User: The target is a putative thiamine-phosphate pyrophosphorylase from Sphingomonas, possibly just one domain of it.

Target sequence: MNRRHLALPRVWILTDERQGEALWNALARLPKSAGVIVRHYSLPLAERLDMARRIREQRRFVAFAGTEKEARQAGAQAIYGAGPRTGLPRLYPVHNHREIRAAERAGAALLLLSPVFPTRSHPGARTLGPHRVARLAASARAPIIALGGMTSVRFRRLERLGALGWAAIDAWIAFHT

Starting minibinder: GLSERVKELIEREAKGFPPEFKEELEEAARRLRAAGSEEEFSRAADEIHRDLKELYGEEGSEVVIRVIVQVDKELKEEQ

The two are predicted to dock like this:
């Protein structure tokens, strides 16, 4: 990846089947500098690839949840998920220090650290909170993207504590209000 | 005791808060430094952050976290 010198997005929307039409409305309002992580795990691969291609046609940065082969078929510029080094940058989901070290050994370009704050989708689940995020960010070598219960207001605080950026599944809701 | 880095951080960041906040940060830093394991450190940090956030709000919470991070960094460097 060194020869590209591309700056990866610092703000990401993760897609989910339950977003439906709201996904497209959210994309219309998001800054062009924001990236899209295409997941939609319950859809057939062909539909997931088609979705990713449509988003790429809007000149958005796309990461694809899948293999390197699938990401290239999607026209994606990055891969989302744990896995080996590839020719594409990898966005690595992590939850703790041990997983961060493993992701770094595997060459992760960005660490999607979750869950930071409580979410409606996982009520009652334990979350990291700002001090653990700050401690993990201080020791991590790869950049931290905060995920889980994130808003732009919460990110401004975490940015001062060492997070590079943030990600959300429900980012379009925050833009509505 | 507390390192010069931690003392300077506390002095600088506690400015503008009641004088009791500086003392609370120093006590918090001593408690964190005395932790004998990562688990003990994290539990102390949780309690300290929760308690001082309740007393000093979001602005105080950010200062407390900076102190937690600095002490954590120093303990790891001593290994």
């Amino acid at each position: 990846m060194n020869r590209r010198h591309l700056a990866l997005p610092r703000v990401w929307i993760l897609t989910d089947e339950r977003q439906g039409e709201a996904l497209w409305n959210a994309l219309a309002r998001l800054p062009k500098s924001a990236g899209v992580i295409v997941r939609h795990y319950s859809l057939p691969l062909a539909e997931r690839l088609d979705m990713a291609r449509r988003i790429r046609e809007q000149r958005r940065f796309v990461a694809f949840a899948g293999t390197e082969k699938e990401a290239r078929q999607a026209g994606a510029q990055a891969i989302y998920g744990a896995g080996p080094r590839t020719g594409l940058p990898r966005l690595y989901p992590v939850h703790n220090h041990r997983e961060i070290r493993a992701a770094e050994r595997a060459g992760a370009a960005l660490l999607l650290l979750s869950p930071v704050f409580p979410t409606r989708s996982h009520p009652g689940a334990r979350t990291l909170g700002p001090h653990r995020v700050a401690r993990l960010a201080a020791s991590a070598r790869a950049p931290i993207i905060a995920l889980g219960g994130m808003t732009s207001v919460r990110f401004r605080r975490l940015e001062r504590l060492g997070a590079l950026g943030w990600a959300a599944i429900d980012a379009w809701i925050a833009f509505h209000t | 005791g507390l390192s010069e880095r931690v003392k300077e951080l506390i002095e600088r960041e506690a400015k503008g808060f009641p004088p009791e906040f500086k003392e609370e940060l120093e006590e918090a830093a001593r408690r964190l430094r005395a932790a004998g394991s990562e688990e003990e450190f994290s539990r102390a940090a949780d309690e300290i952050h929760r308690d001082l956030k309740e007393l000093y709000g979001e602005e105080g919470s950010e200062v407390v976290i900076r102190v937690i991070v600095q002490v954590d960094k120093e303990l790891k460097e001593e290994q």

What is the site like?

Advisor: It is mostly helical and positively charged. The target's Arg132, Arg135, Arg157 and Arg160 surround a less polar patch of Pro130, His131, Ala134 and Leu161. The binder, numbered 1 to 79, faces it with helices 3 and 4. Every structure and binding outcome here is computed, not measured.

User: The first trial is E58R. The binder's Glu58 forms a salt bridge with the target's Arg157. What happens?

Advisor: The mutant is predicted to bind worse. Arg58 finds no lasting contact, although the binder's Ser61 gains a hydrogen bond to Arg157. Turning attraction into repulsion is the likely cost, and the starting design remains the parent for further mutations.

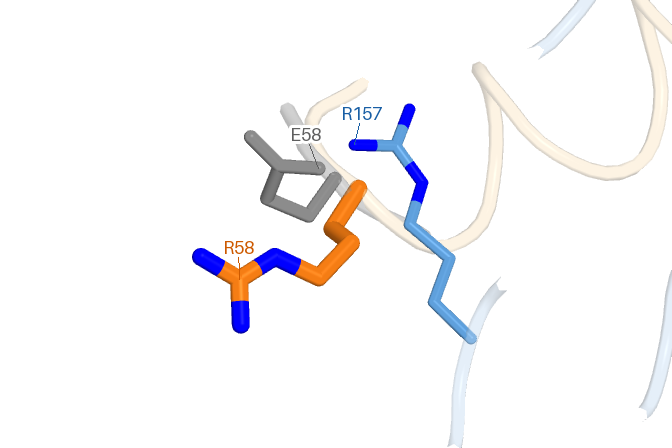
E58R beside Arg157, with the old side chain gray, the new one orange and target residues blue. Here and below, any dashes link polar atoms that lie close in one sampled model; the text follows the consensus of the predictions, so the two can differ.

User: What about E62K with R66K? Glu62 pairs with the target's Arg160, while Arg66 hydrogen-bonds to that arginine's backbone and touches Leu161.

Advisor: This is a much poorer predicted binder, with no reliable placement on the target. Another positive charge facing Arg160 may be responsible, but the two effects cannot be separated.

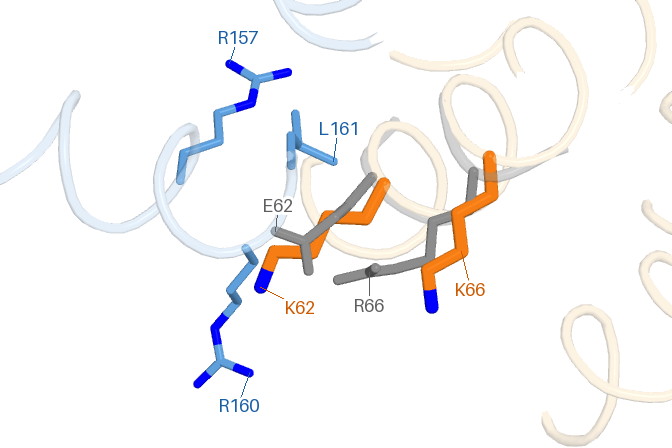
E62K and R66K with the target's Arg157, Arg160 and Leu161.

User: Asp72 lies against the target's Arg135 in a salt bridge. How does D72Y fare?

Advisor: It is predicted to bind far worse, and its position is uncertain. Tyrosine removes the negative charge and adds a bulky ring, either of which could disrupt the pairing.

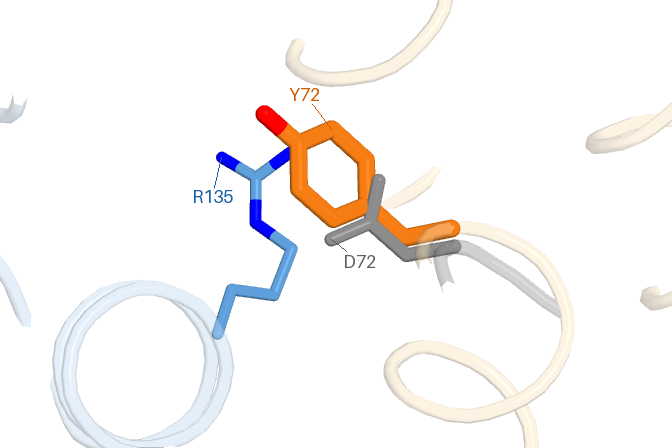
D72Y with the target's Arg135.

User: And D72E, at that same contact with Arg135?

Advisor: That gives a far better predicted binder, which becomes the parent. Glu72 keeps the salt bridge, and its extra methylene probably lets it reach Arg135 more comfortably. The binder's His49 now meets the target's His131, and its Lys76 no longer sits near the similarly charged Arg135.

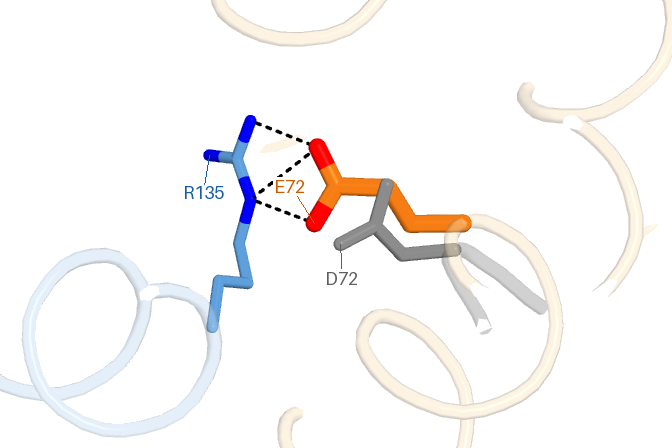
D72E with the target's Arg135.

User: Ser61 has no consistent target contact in this parent. What does S61W do?

Advisor: The design is predicted to bind worse. Trp61 reaches the target's Pro130, but His49 loses its contact with His131, which the binder's Ala45 now touches. The large ring may shift how the helices sit, so the mutation is dropped.

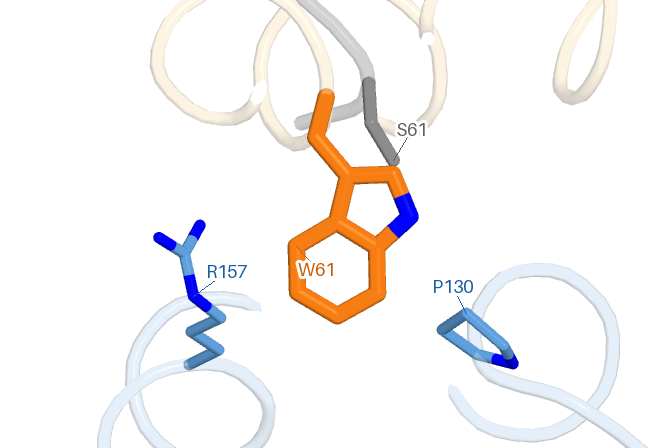
S61W with the target's Pro130 and Arg157.

User: Next is E58S, replacing the glutamate that rests against Arg157 and pairs with its charge.

Advisor: It makes a poorer predicted binder. Ser58 has no persistent contact, and in this parent nothing appears to make up for the lost interaction.

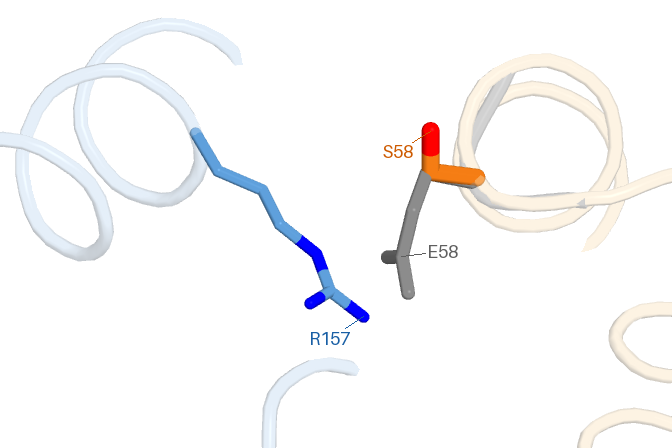
E58S with the target's Arg157.

User: How about A45V plus R66L? Ala45 only grazes the target's His131 and Arg135, and Arg66 touches Leu161 near Arg160.

Advisor: Together they are predicted to bind much worse, and the complex cannot be modelled with confidence. Valine might crowd the interface or suit the helix less well, or Arg66 might matter despite its charge. This trial cannot tell.

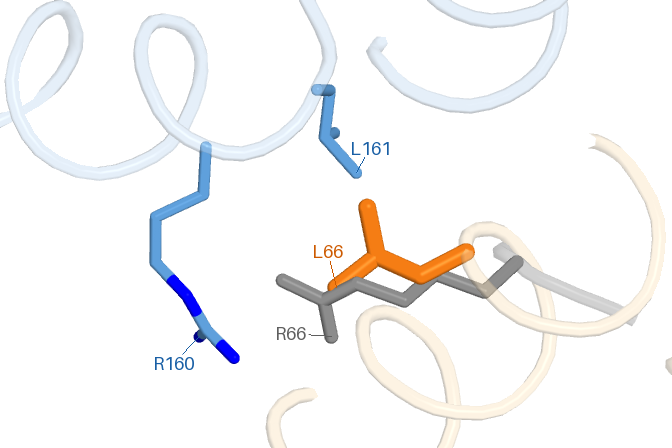
R66L with the target's Arg160 and Leu161.

User: E58Q and E72S change the acids paired with Arg157 and Arg135, respectively. What is the result?

Advisor: A far poorer predicted binder, with no dependable binding orientation. Both replacements are neutral, so lost charge complementarity is a plausible cause, though each mutation's share is unknown.

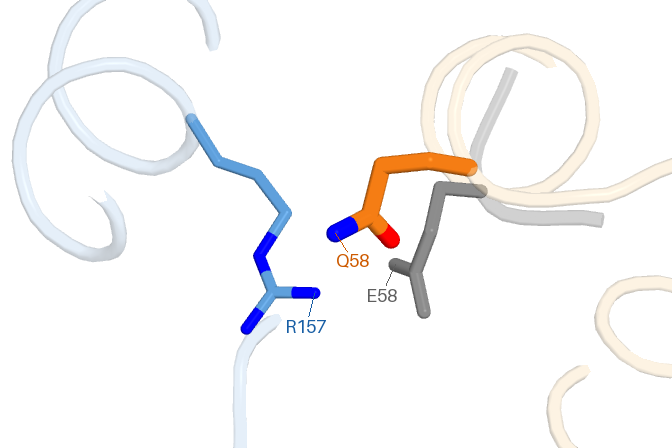
E58Q with the target's Arg157.

User: Now H49Y with E62V. His49 touches His131, and Glu62 forms salt bridges with Arg157 and Arg160.

Advisor: This pair is predicted to bind better and is carried forward. Tyr49 covers the target's Pro130 as well as His131. Val62 lies against Arg160, which now pairs with the binder's Glu59. Broader nonpolar contact and a substitute salt bridge may explain the gain, but neither mutation can be credited alone.

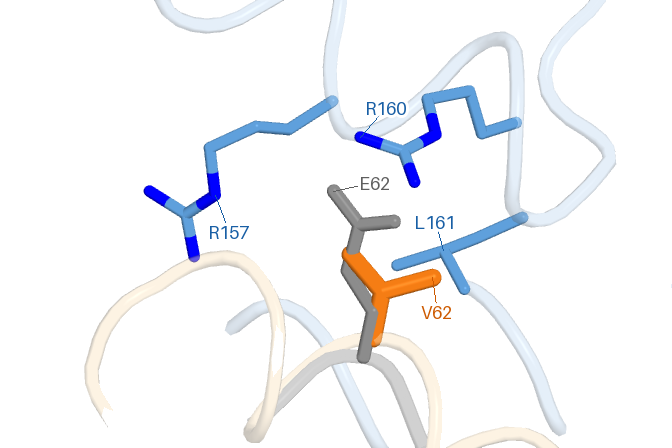
E62V with the target's Arg157, Arg160 and Leu161.

User: Ser42 hydrogen-bonds to the target's Arg135. What comes of S42D?

Advisor: The result is a better predicted binder and the new parent. Asp42 forms salt bridges with both Arg132 and Arg135, so a carboxylate seems well suited to the space between them. Glu58 also settles against Arg157.

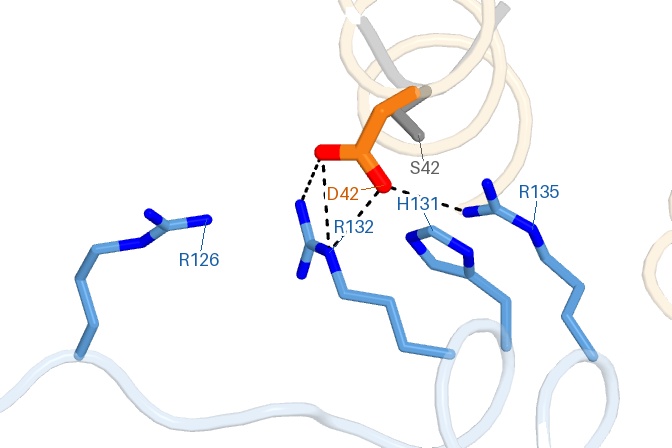
S42D with the target's Arg126, His131, Arg132 and Arg135.

User: What if D42Q replaces that aspartate bridging Arg132 and Arg135?

Advisor: The mutant is predicted to bind far worse. Gln42 only brushes those arginines, and Glu72 loses its close packing with Arg135. With serine and glutamine both behind aspartate, negative charge is probably what counts here.

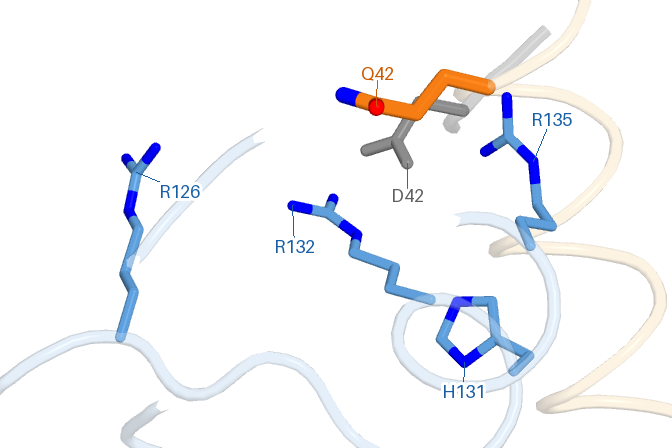
D42Q with the target's Arg126, His131, Arg132 and Arg135.

User: Glu58 still lies along Arg157 in a salt bridge. How does E58A compare?

Advisor: It is predicted to bind about as well, and the parent stays. Ala58 scarcely reaches Arg157, but Val62 now contacts it. That may cushion the loss in a way unavailable when serine was tried, or alanine may simply suit the helix better. Either way, this salt bridge looks dispensable in the present design.

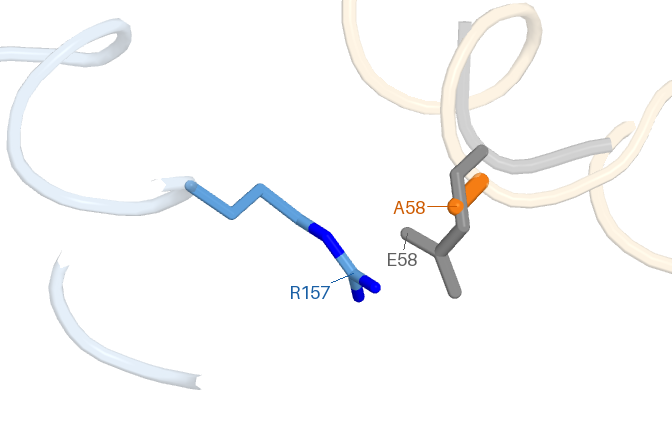
E58A with the target's Arg157.

User: Then E59R with E72Q? Glu59 pairs with Arg160, and Glu72 with Arg135.

Advisor: That design is a much poorer predicted binder. Arg59 makes no stable contact, while Gln72 stays against Arg135, hydrogen-bonding to its side chain and backbone. Tyr49 loses Pro130, and Val62 loses Arg160. Reversing one charge and neutralizing another probably hurts, in unknown proportions.

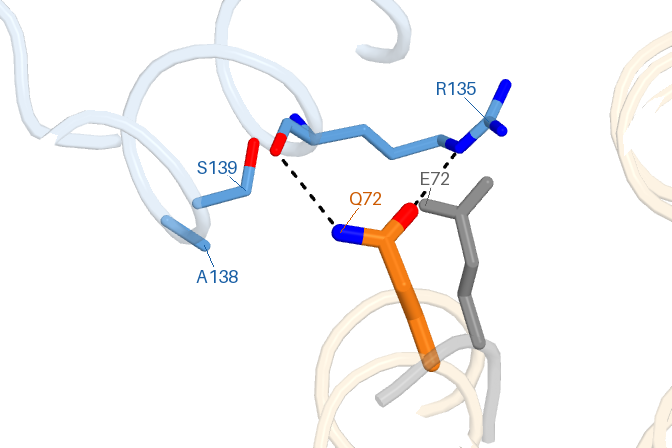
E72Q with the target's Arg135, Ala138 and Ser139.

User: The binder's Lys53 sits near the target's Arg157, positive against positive. What does K53L do?

Advisor: Predicted binding is essentially unchanged, so the parent is kept. Leu53 makes only glancing contact with Arg157, which Val62 now touches. Any repulsion from the flexible lysine was presumably small.

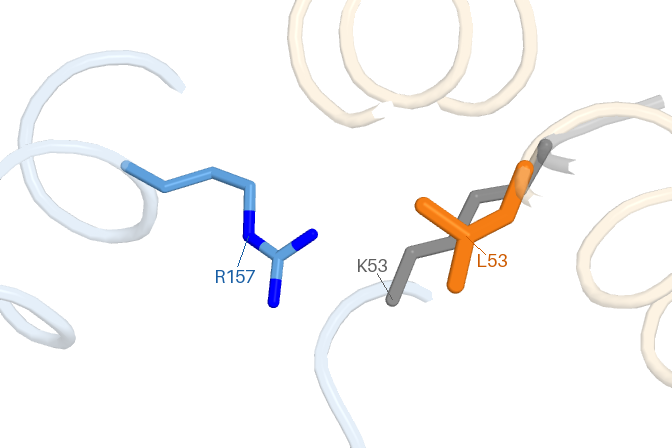
K53L with the target's Arg157.

User: And E58L with I65L? Glu58 pairs with Arg157, and Ile65 nestles among the target's Pro130, His131 and Leu161.

Advisor: The combination is predicted to bind far worse. Leu58 touches Arg157 without a salt bridge, and Leu65 keeps the same neighbors. Tyr49 leaves His131 and hydrogen-bonds to Arg157, while the binder's Ala45 and Asp46 press against His131. Since alanine was tolerated at 58, lost charge alone seems insufficient, and leucine's shape at either position may disturb the fit.

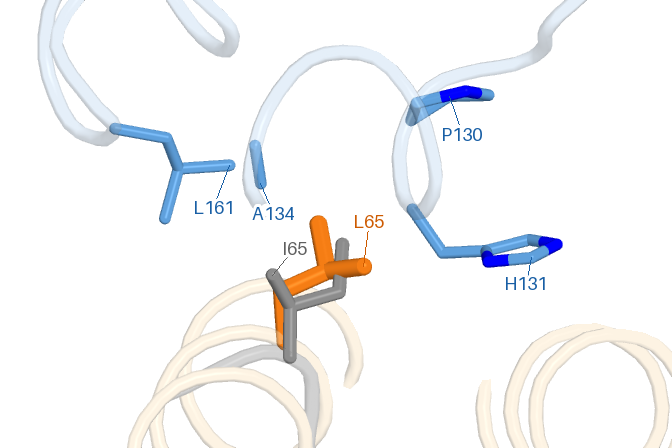
I65L with the target's Pro130, His131, Ala134 and Leu161.

User: Which design is best overall?

Advisor: The one carrying S42D, H49Y, E62V and D72E. It is predicted to bind far better than the start, with a confidently modelled interface.

Final sequence: GLSERVKELIEREAKGFPPEFKEELEEAARRLRAAGSEEEFDRAADEIYRDLKELYGEEGSVVVIRVIVQVEKELKEEQ

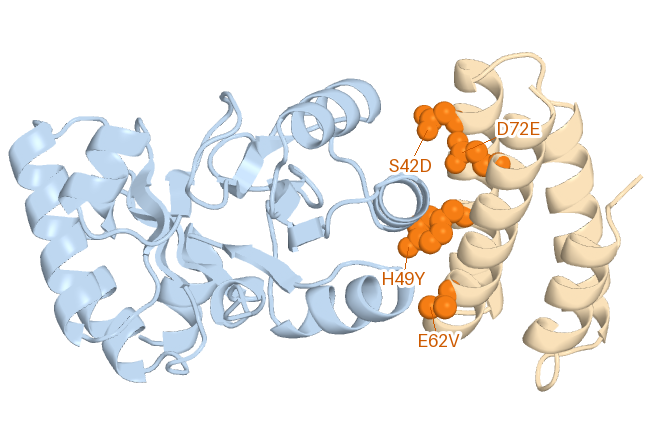
The whole final complex, with the target pale blue, the binder pale orange and side chains that differ from the start as orange spheres.

User: So what does this target want from a binder?

Advisor: The predictions favor well-placed acids around a nonpolar center. The clearest preferences are glutamate at binder position 72, reaching the target's Arg135, and aspartate at 42, bridging Arg132 and Arg135. The binder's Asp46 and Glu59 add salt bridges to Arg132 and Arg160, though neither was tested alone.

In the center, the binder's Tyr49 and Ile65 cover the target's Pro130 and His131, Phe41, Ile68 and Val69 lie along Arg135, and Val62 meets Arg160. Tyr49 and Val62 are supported only as a pair. Position 53 accepts lysine or leucine, and 58 accepts glutamate or, in the final design, alanine.

The predictions argue against replacing acids with positive residues opposite the arginines, giving up the charge at 42 or 72, and placing a bulky tryptophan at 61.